# Designing a minibinder for a Paenibacillus NIPSNAP protein

The starting design is a helical minibinder of 82 residues with no reliably predicted position on its target, a NIPSNAP protein from Paenibacillus (possibly just one domain of it). All structures and binding effects described here are computed, and none is measured.

Target sequence: MGIVFAEYRIDAASRTDYLTWAAVLKQEHARLEVYEGTEQPNLFVEIWSGLSDEEYAALKTARIGGGGGEASDGPADGRLDGWRTMERWVVGGRGKIHMWQFKPIEAEKA

Starting binder sequence: SALTEEQREELMENFENFLNYYFQYYEEDDEDGDFSIKDYEIMKEVLQSVLAEAAKQGLPSEEITKIILLAMVEYIWKIRDA

Co-folded model of the target and the binder:
Amino acid sequence: MGIVFAEYRIDAASRTDYLTWAAVLKQEHARLEVYEGTEQPNLFVEIWSGLSDEEYAALKTARIGGGGGEASDGPADGRLDGWRTMERWVVGGRGKIHMWQFKPIEAEKA
Amino acid sequence: SALTEEQREELMENFENFLNYYFQYYEEDDEDGDFSIKDYEIMKEVLQSVLAEAAKQGLPSEEITKIILLAMVEYIWKIRDA
């Protein structure tokens, strides 16, 4: 369980389309927050709370391919609920979506 | 409510790994990056300062993590783009 971070820059011409897409995404995912840079317009950060390691791996694969081919090998997965849509708006494409996981701090440190 | 020394060390380690990711990414993959070792050290010092202030306020570690993450991402892009 932890925080999953996704960060990318959205092309300025696509800002309105992205904001519409992100609003729907937030309605569909209660664990998602989206922020925009205060001094960097169109720099967006997704923060996902409470994802398991398995959920993170699946999200990373869906968003950036995570190793190339495991999660999405077919040309039309039918269930890509907008990930392929938003990639066109990312400056540099999906390869410029940076993802990282932060683990919670727990008392069980050995 | 205040973070223990062990909790601060874990947060520092997590953020150092995060910074190493960005440092390597911009150094190797995108030659127009100006992310230097000095910038890395500055961000580590900022991280320590934010951790100390957040601990004084008794913020949960999850909120501290979000605050620092967002601040560092914006700083990285600020030194890179403008």

Each variant is built on and compared with the reference, the best design so far. Changes are always in the binder.

## Variant 1

What happens with F18Y in helix 1 and L70I in helix 3? Neither Phe18 nor Leu70 has known contacts, since the reference lacks a settled pose.

Result: Predicted binding is about the same, and the reference stays. Ile70 rests against target Tyr35 and Ile47, while Tyr18 finds no lasting partner.

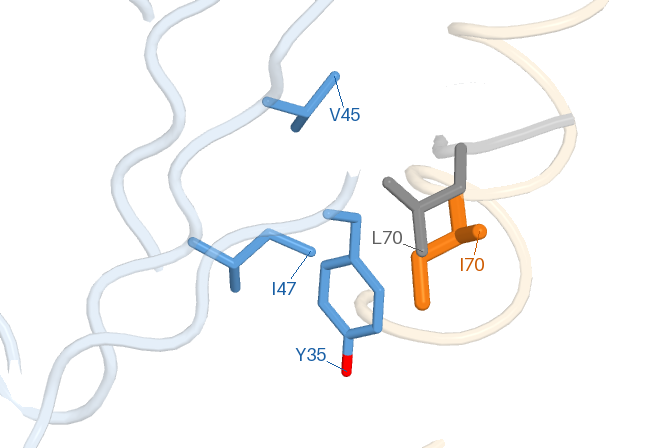
L70I beside target Tyr35, Val45 and Ile47, with the old side chain gray, the new one orange and target residues blue. Here and below, any dashes link polar atoms that lie close in one sampled model; only those that persist from model to model count as bonds in the text.

## Variant 2

Leu11 and Tyr21, in helix 1, also have no established partners. How does the design respond to L11K with Y21W?

Result: Predicted binding is weaker, so both are dropped. With no dependable pose before or after, contacts cannot explain why.

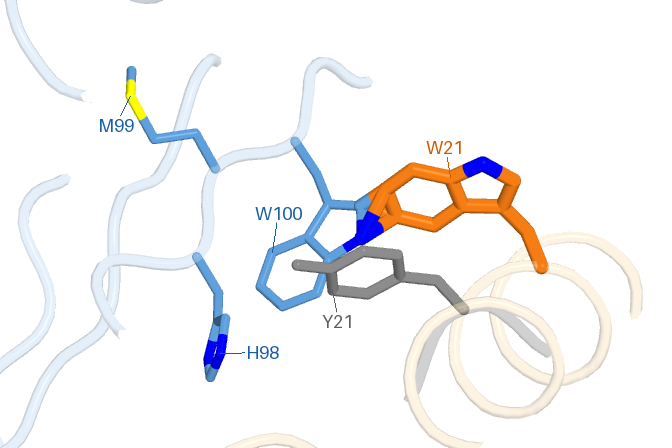
Y21W with target His98, Met99 and Trp100.

## Variant 3

What does K66T do in helix 3, where the contacts of Lys66 are undefined?

Result: The variant is predicted to bind more weakly and is discarded. Its placement remains uncertain, though the loss suggests that lysine's length or charge is useful.

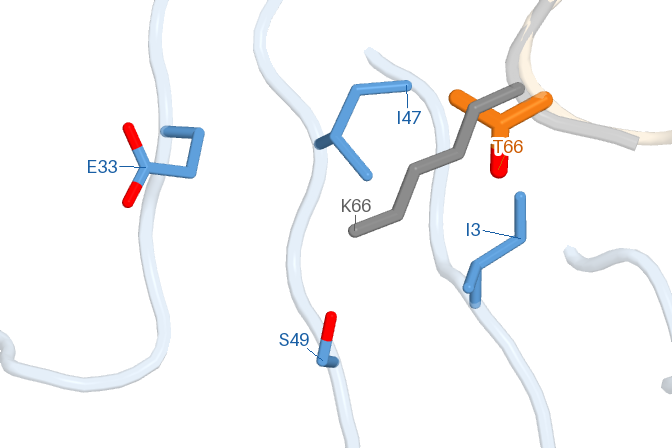
K66T with target Ile3, Glu33, Ile47 and Ser49.

## Variant 4

Asn14 in helix 1 has no assigned contacts. What follows from N14Q, which lengthens its side chain by one carbon?

Result: Predicted binding is stronger, and this becomes the reference. The binder now has a defined pose, with Gln14 lying against target Phe102 and Lys103 and hydrogen-bonding to the Lys103 backbone. The extra length probably brings the amide within reach of that strand.

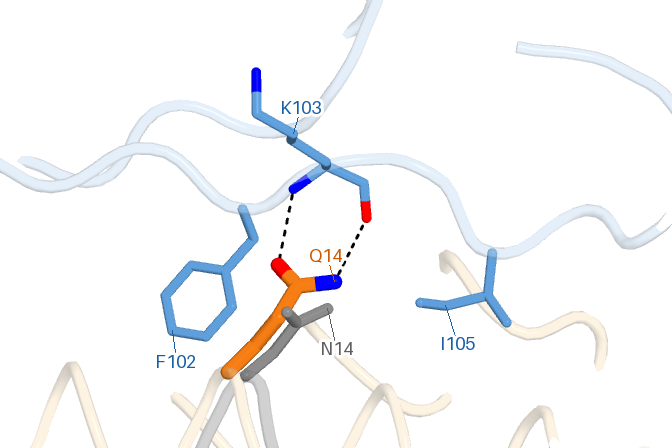
N14Q with target Phe102, Lys103 and Ile105.

## Variant 5

Binder loop residue Asp29 forms a salt bridge with target Lys96. Trp77, in helix 3, hydrogen-bonds to target Glu7 and also meets Arg9, Gln40 and Leu43. What is the effect of D29E with W77Y?

Result: Predicted binding hardly moves, and neither change is kept. Tyr77 reproduces tryptophan's contacts, Glu29 only grazes Lys96, and binder Tyr21 gains a hydrogen bond to target His98. Losses and gains may cancel.

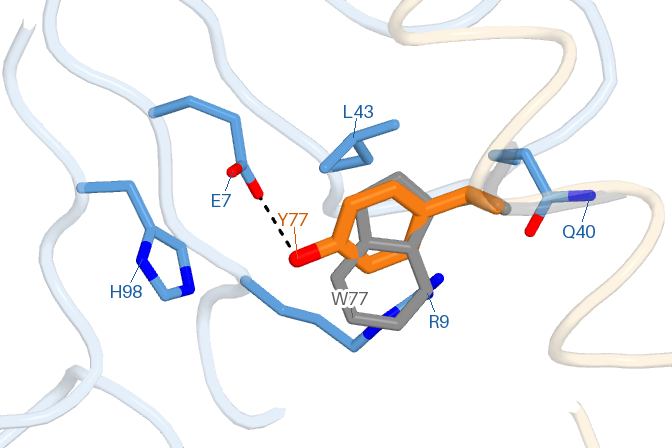
W77Y with target Glu7, Arg9, Gln40 and Leu43.

## Variant 6

Gln7 in helix 1 leans on target Ile105. Binder Lys66 lies over target Ile3 and Ile47, pairs with Glu33 and hydrogen-bonds to Ser49. How does Q7M with K66R fare?

Result: Weaker binding is predicted, the pose becomes uncertain, and the reference stands. Arginine keeps the charge, but its broader tip may fit poorly; Met7 could equally be responsible.

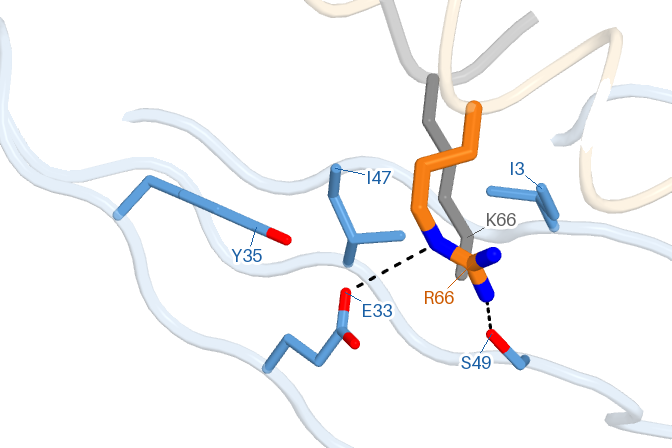
K66R with target Ile3, Glu33, Ile47 and Ser49.

## Variant 7

Tyr25 in helix 1 sits against target His98. What does Y25Q do?

Result: Predicted binding weakens and the binder loses its defined placement, so Tyr25 stays. A flexible amide probably cannot replace a flat ring against the histidine.

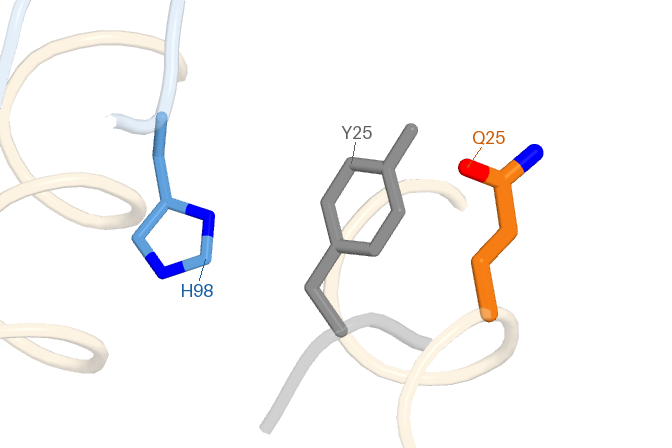
Y25Q near target His98, overlaid on the reference's pose.

## Variant 8

Lys78 in helix 3 makes a salt bridge to target Glu39. How does K78R compare?

Result: Predicted binding is essentially unchanged, and the reference holds. Arg78 makes the same bridge, suggesting that either positive side chain serves here.

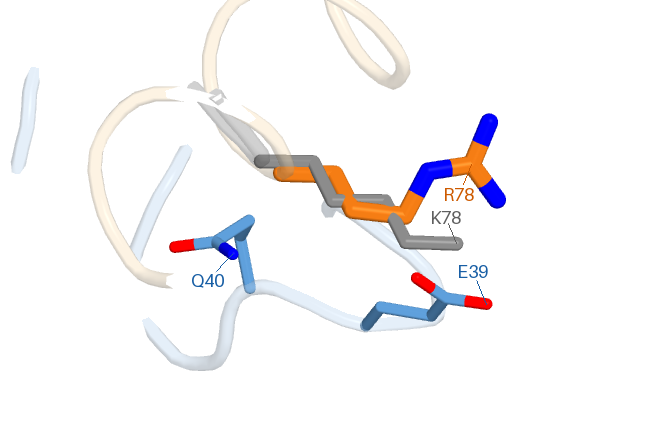
K78R with target Glu39 and Gln40.

## Variant 9

Glu74 in helix 3 nestles against target Gly37 and Thr38, hydrogen-bonding to the Thr38 side chain and the backbone of Thr38 and Glu39. What comes of E74L?

Result: The change is rejected, with weaker predicted binding and no settled pose. Leucine's side chain cannot accept hydrogen bonds, so an anchor on this loop is probably lost.

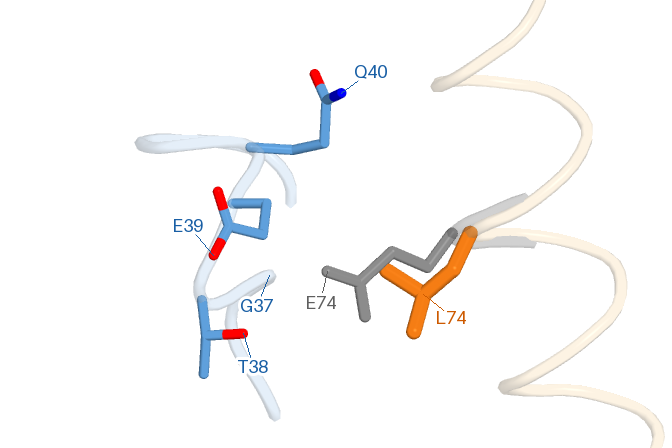
E74L with target Gly37, Thr38, Glu39 and Gln40.

## Variant 10

Glu10 in helix 1 touches target Ile105. What happens with E10F?

Result: Binding is predicted to be weaker and the pose is unresolved, so Glu10 remains. Phenylalanine might seem a natural partner for isoleucine, and the contacts do not explain the loss.

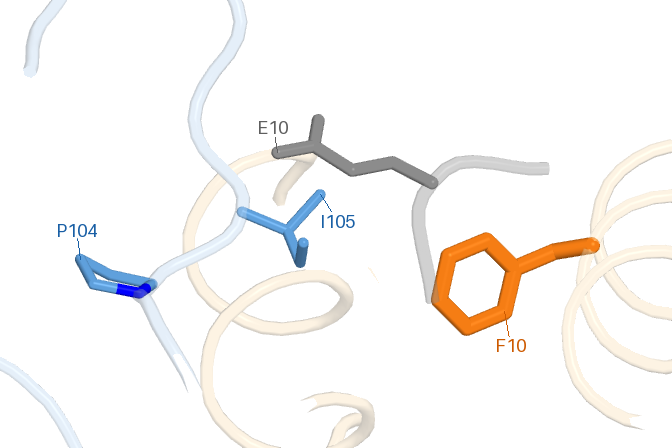
E10F near target Pro104 and Ile105, overlaid on the reference's pose.

## Variant 11

Phe15 in helix 1 contacts target Phe102, and Val73 in helix 3 contacts target Phe5 and Glu7. What do F15Y and V73L do together?

Result: Predicted binding stays level, and neither is carried forward. Tyr15 still meets Phe102, Leu73 keeps Phe5 but trades Glu7 for Val45, and binder Gln14 leaves Phe102. The packing seems rearranged without net benefit.

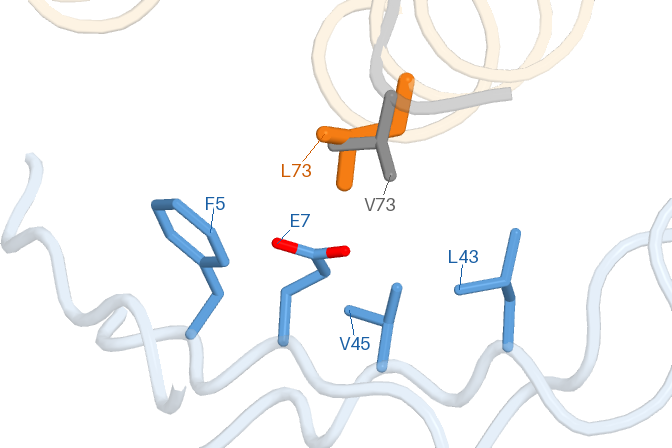
V73L with target Phe5, Glu7, Leu43 and Val45.

## Variant 12

Binder Glu10 and Phe15 rest on target Ile105 and Phe102, respectively. How does E10L with F15V perform?

Result: The pair gives weaker predicted binding and no reliable pose, and is set aside. Position 10 may prefer a polar residue, as phenylalanine also fared poorly there, or Val15 may be too short to reach Phe102.

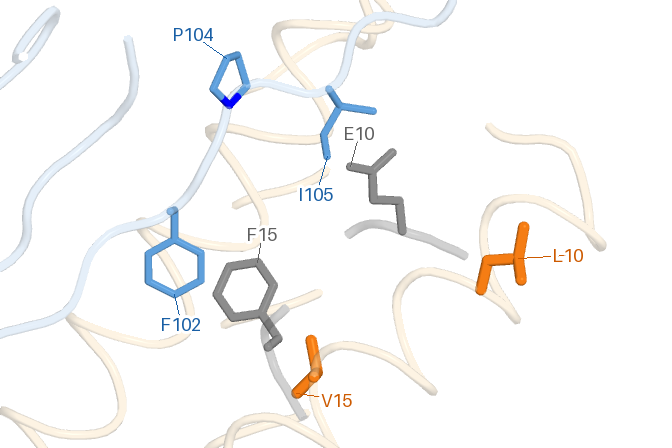
E10L and F15V near target Phe102, Pro104 and Ile105, overlaid on the reference's pose.

## Variant 13

Binder Tyr25 contacts target His98, while Thr65 in helix 3 contacts target Ile3 and Phe102. What follows when Y25F and T65I each remove a hydroxyl?

Result: Stronger binding is predicted, and both enter the reference. Each keeps its partners. Binder Ser61 gains a hydrogen bond to the target Ile105 backbone and binder Glu62 reaches target Pro104, although binder Glu74 packs less against target Thr38. Phe25 preserves the ring, and Ile65 plausibly suits its nonpolar neighbors better, but their contributions cannot be separated.

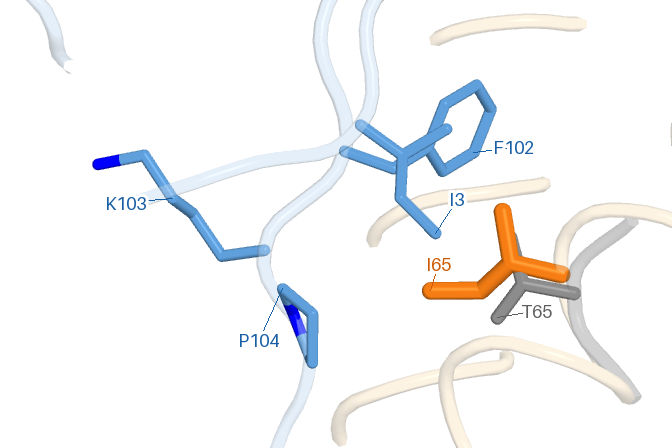
T65I with target Ile3, Phe102, Lys103 and Pro104.

## Variant 14

Phe18 in helix 1 lies among target Phe5, Trp100 and Phe102. What does F18M do?

Result: Little changes in predicted binding, so Phe18 stays. Met18 touches the same rings, suggesting that nonpolar bulk suffices. Binder Glu31 gains a salt bridge to target Lys96, while binder Glu62 and Val73 lose target Pro104 and Phe5, respectively.

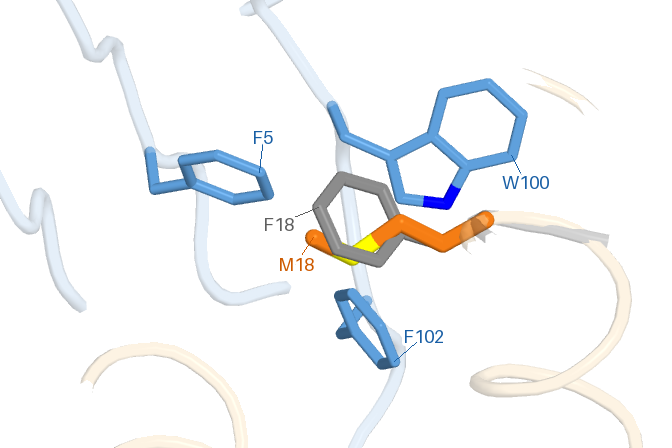
F18M with target Phe5, Trp100 and Phe102.

## Variant 15

In helix 3, Ile65 contacts target Ile3 and Phe102, and Lys66 contacts target Ile3, Glu33, Ile47 and Ser49. What is the effect of I65V with K66M?

Result: Predicted binding is far weaker, no clear pose survives, and both are discarded. Methionine cannot form the Glu33 salt bridge, and valine offers less packing surface. Either may contribute, though every variant replacing Lys66 has lost ground.

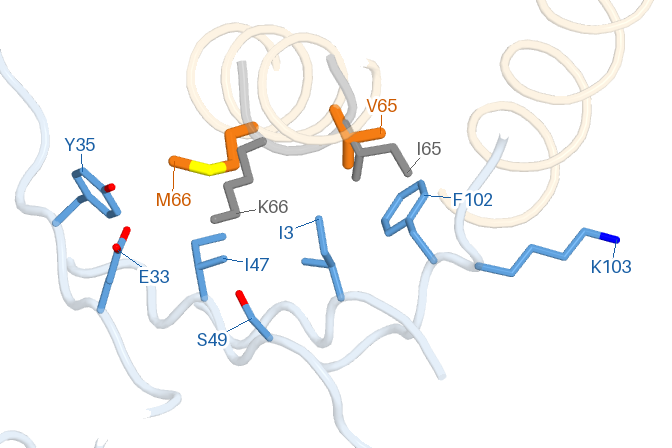
I65V and K66M with target Ile3, Glu33, Ile47, Ser49 and Phe102.

## Variant 16

In helix 3, Leu69 contacts target Phe5 and Phe102. Binder Trp77 hydrogen-bonds to target Glu7 and touches Arg9, Gln40 and Leu43. How does L69G with W77K fare?

Result: Predicted binding is far stronger, and both are kept. Lys77 forms a salt bridge with Glu7 and retains Leu43, despite the like charge of nearby Arg9. Gly69 only brushes Phe5.

Elsewhere, binder Asn17 gains target Trp100, binder Leu70 gains target Phe5, and the binder Glu74 backbone hydrogen-bonds to target Gln40. Binder Gln14 loses Phe102, and binder Phe18 and Val73 lose Phe5. The new charge pair may help, and removing leucine may let the helices resettle, but neither change is tested alone.

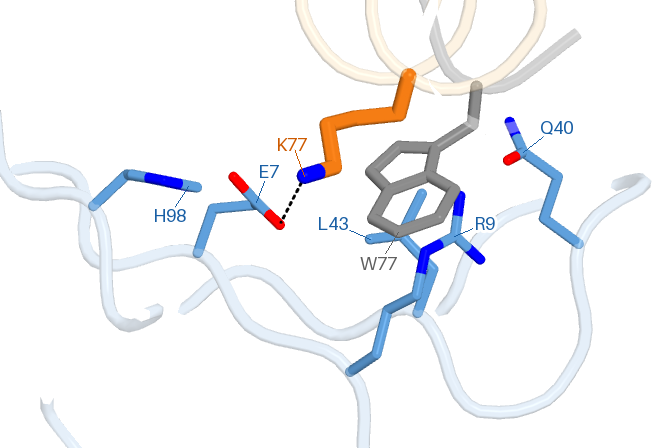
W77K with target Glu7, Arg9, Gln40 and Leu43.

## The best design

Variant 16 is the best overall, carrying N14Q, Y25F, T65I, L69G and W77K. Its modelled interface is well defined, and its predicted binding is far stronger than the starting design's.

Final binder sequence: SALTEEQREELMEQFENFLNYYFQFYEEDDEDGDFSIKDYEIMKEVLQSVLAEAAKQGLPSEEIIKIIGLAMVEYIKKIRDA

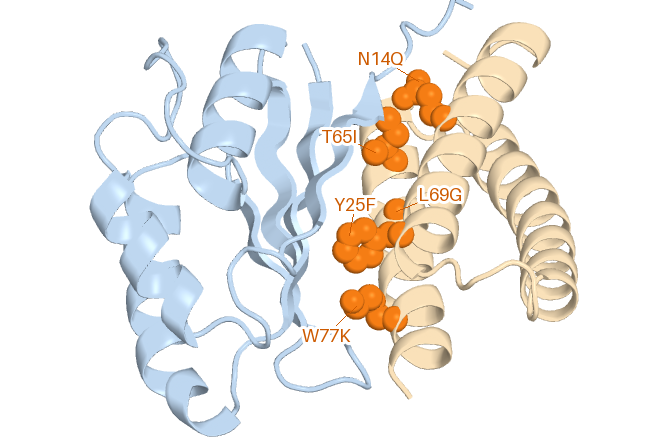
The final complex, with the target pale blue, the binder pale orange and side chains differing from the start as orange spheres.

## What this target wants

Along helix 1, the predictions favor glutamine at 14 to reach the target Lys103 backbone, and large side chains over target His98, Trp100 and Phe102: rings at 15, 21 and 25, and phenylalanine or methionine at 18.

Along helix 3, they favor nonpolar Ile65 and Leu70 against the target's strands, with charged anchors: binder Lys66 for target Glu33, Glu74 for the target's Thr38 loop, and lysine or arginine at 78 for target Glu39. Lys77, facing target Glu7, is supported only together with Gly69, and Ile65 only together with Phe25.

The predictions argue against replacing binder Lys66, putting hydrophobic residues at 10 or 74, or exchanging the ring at 25 for glutamine.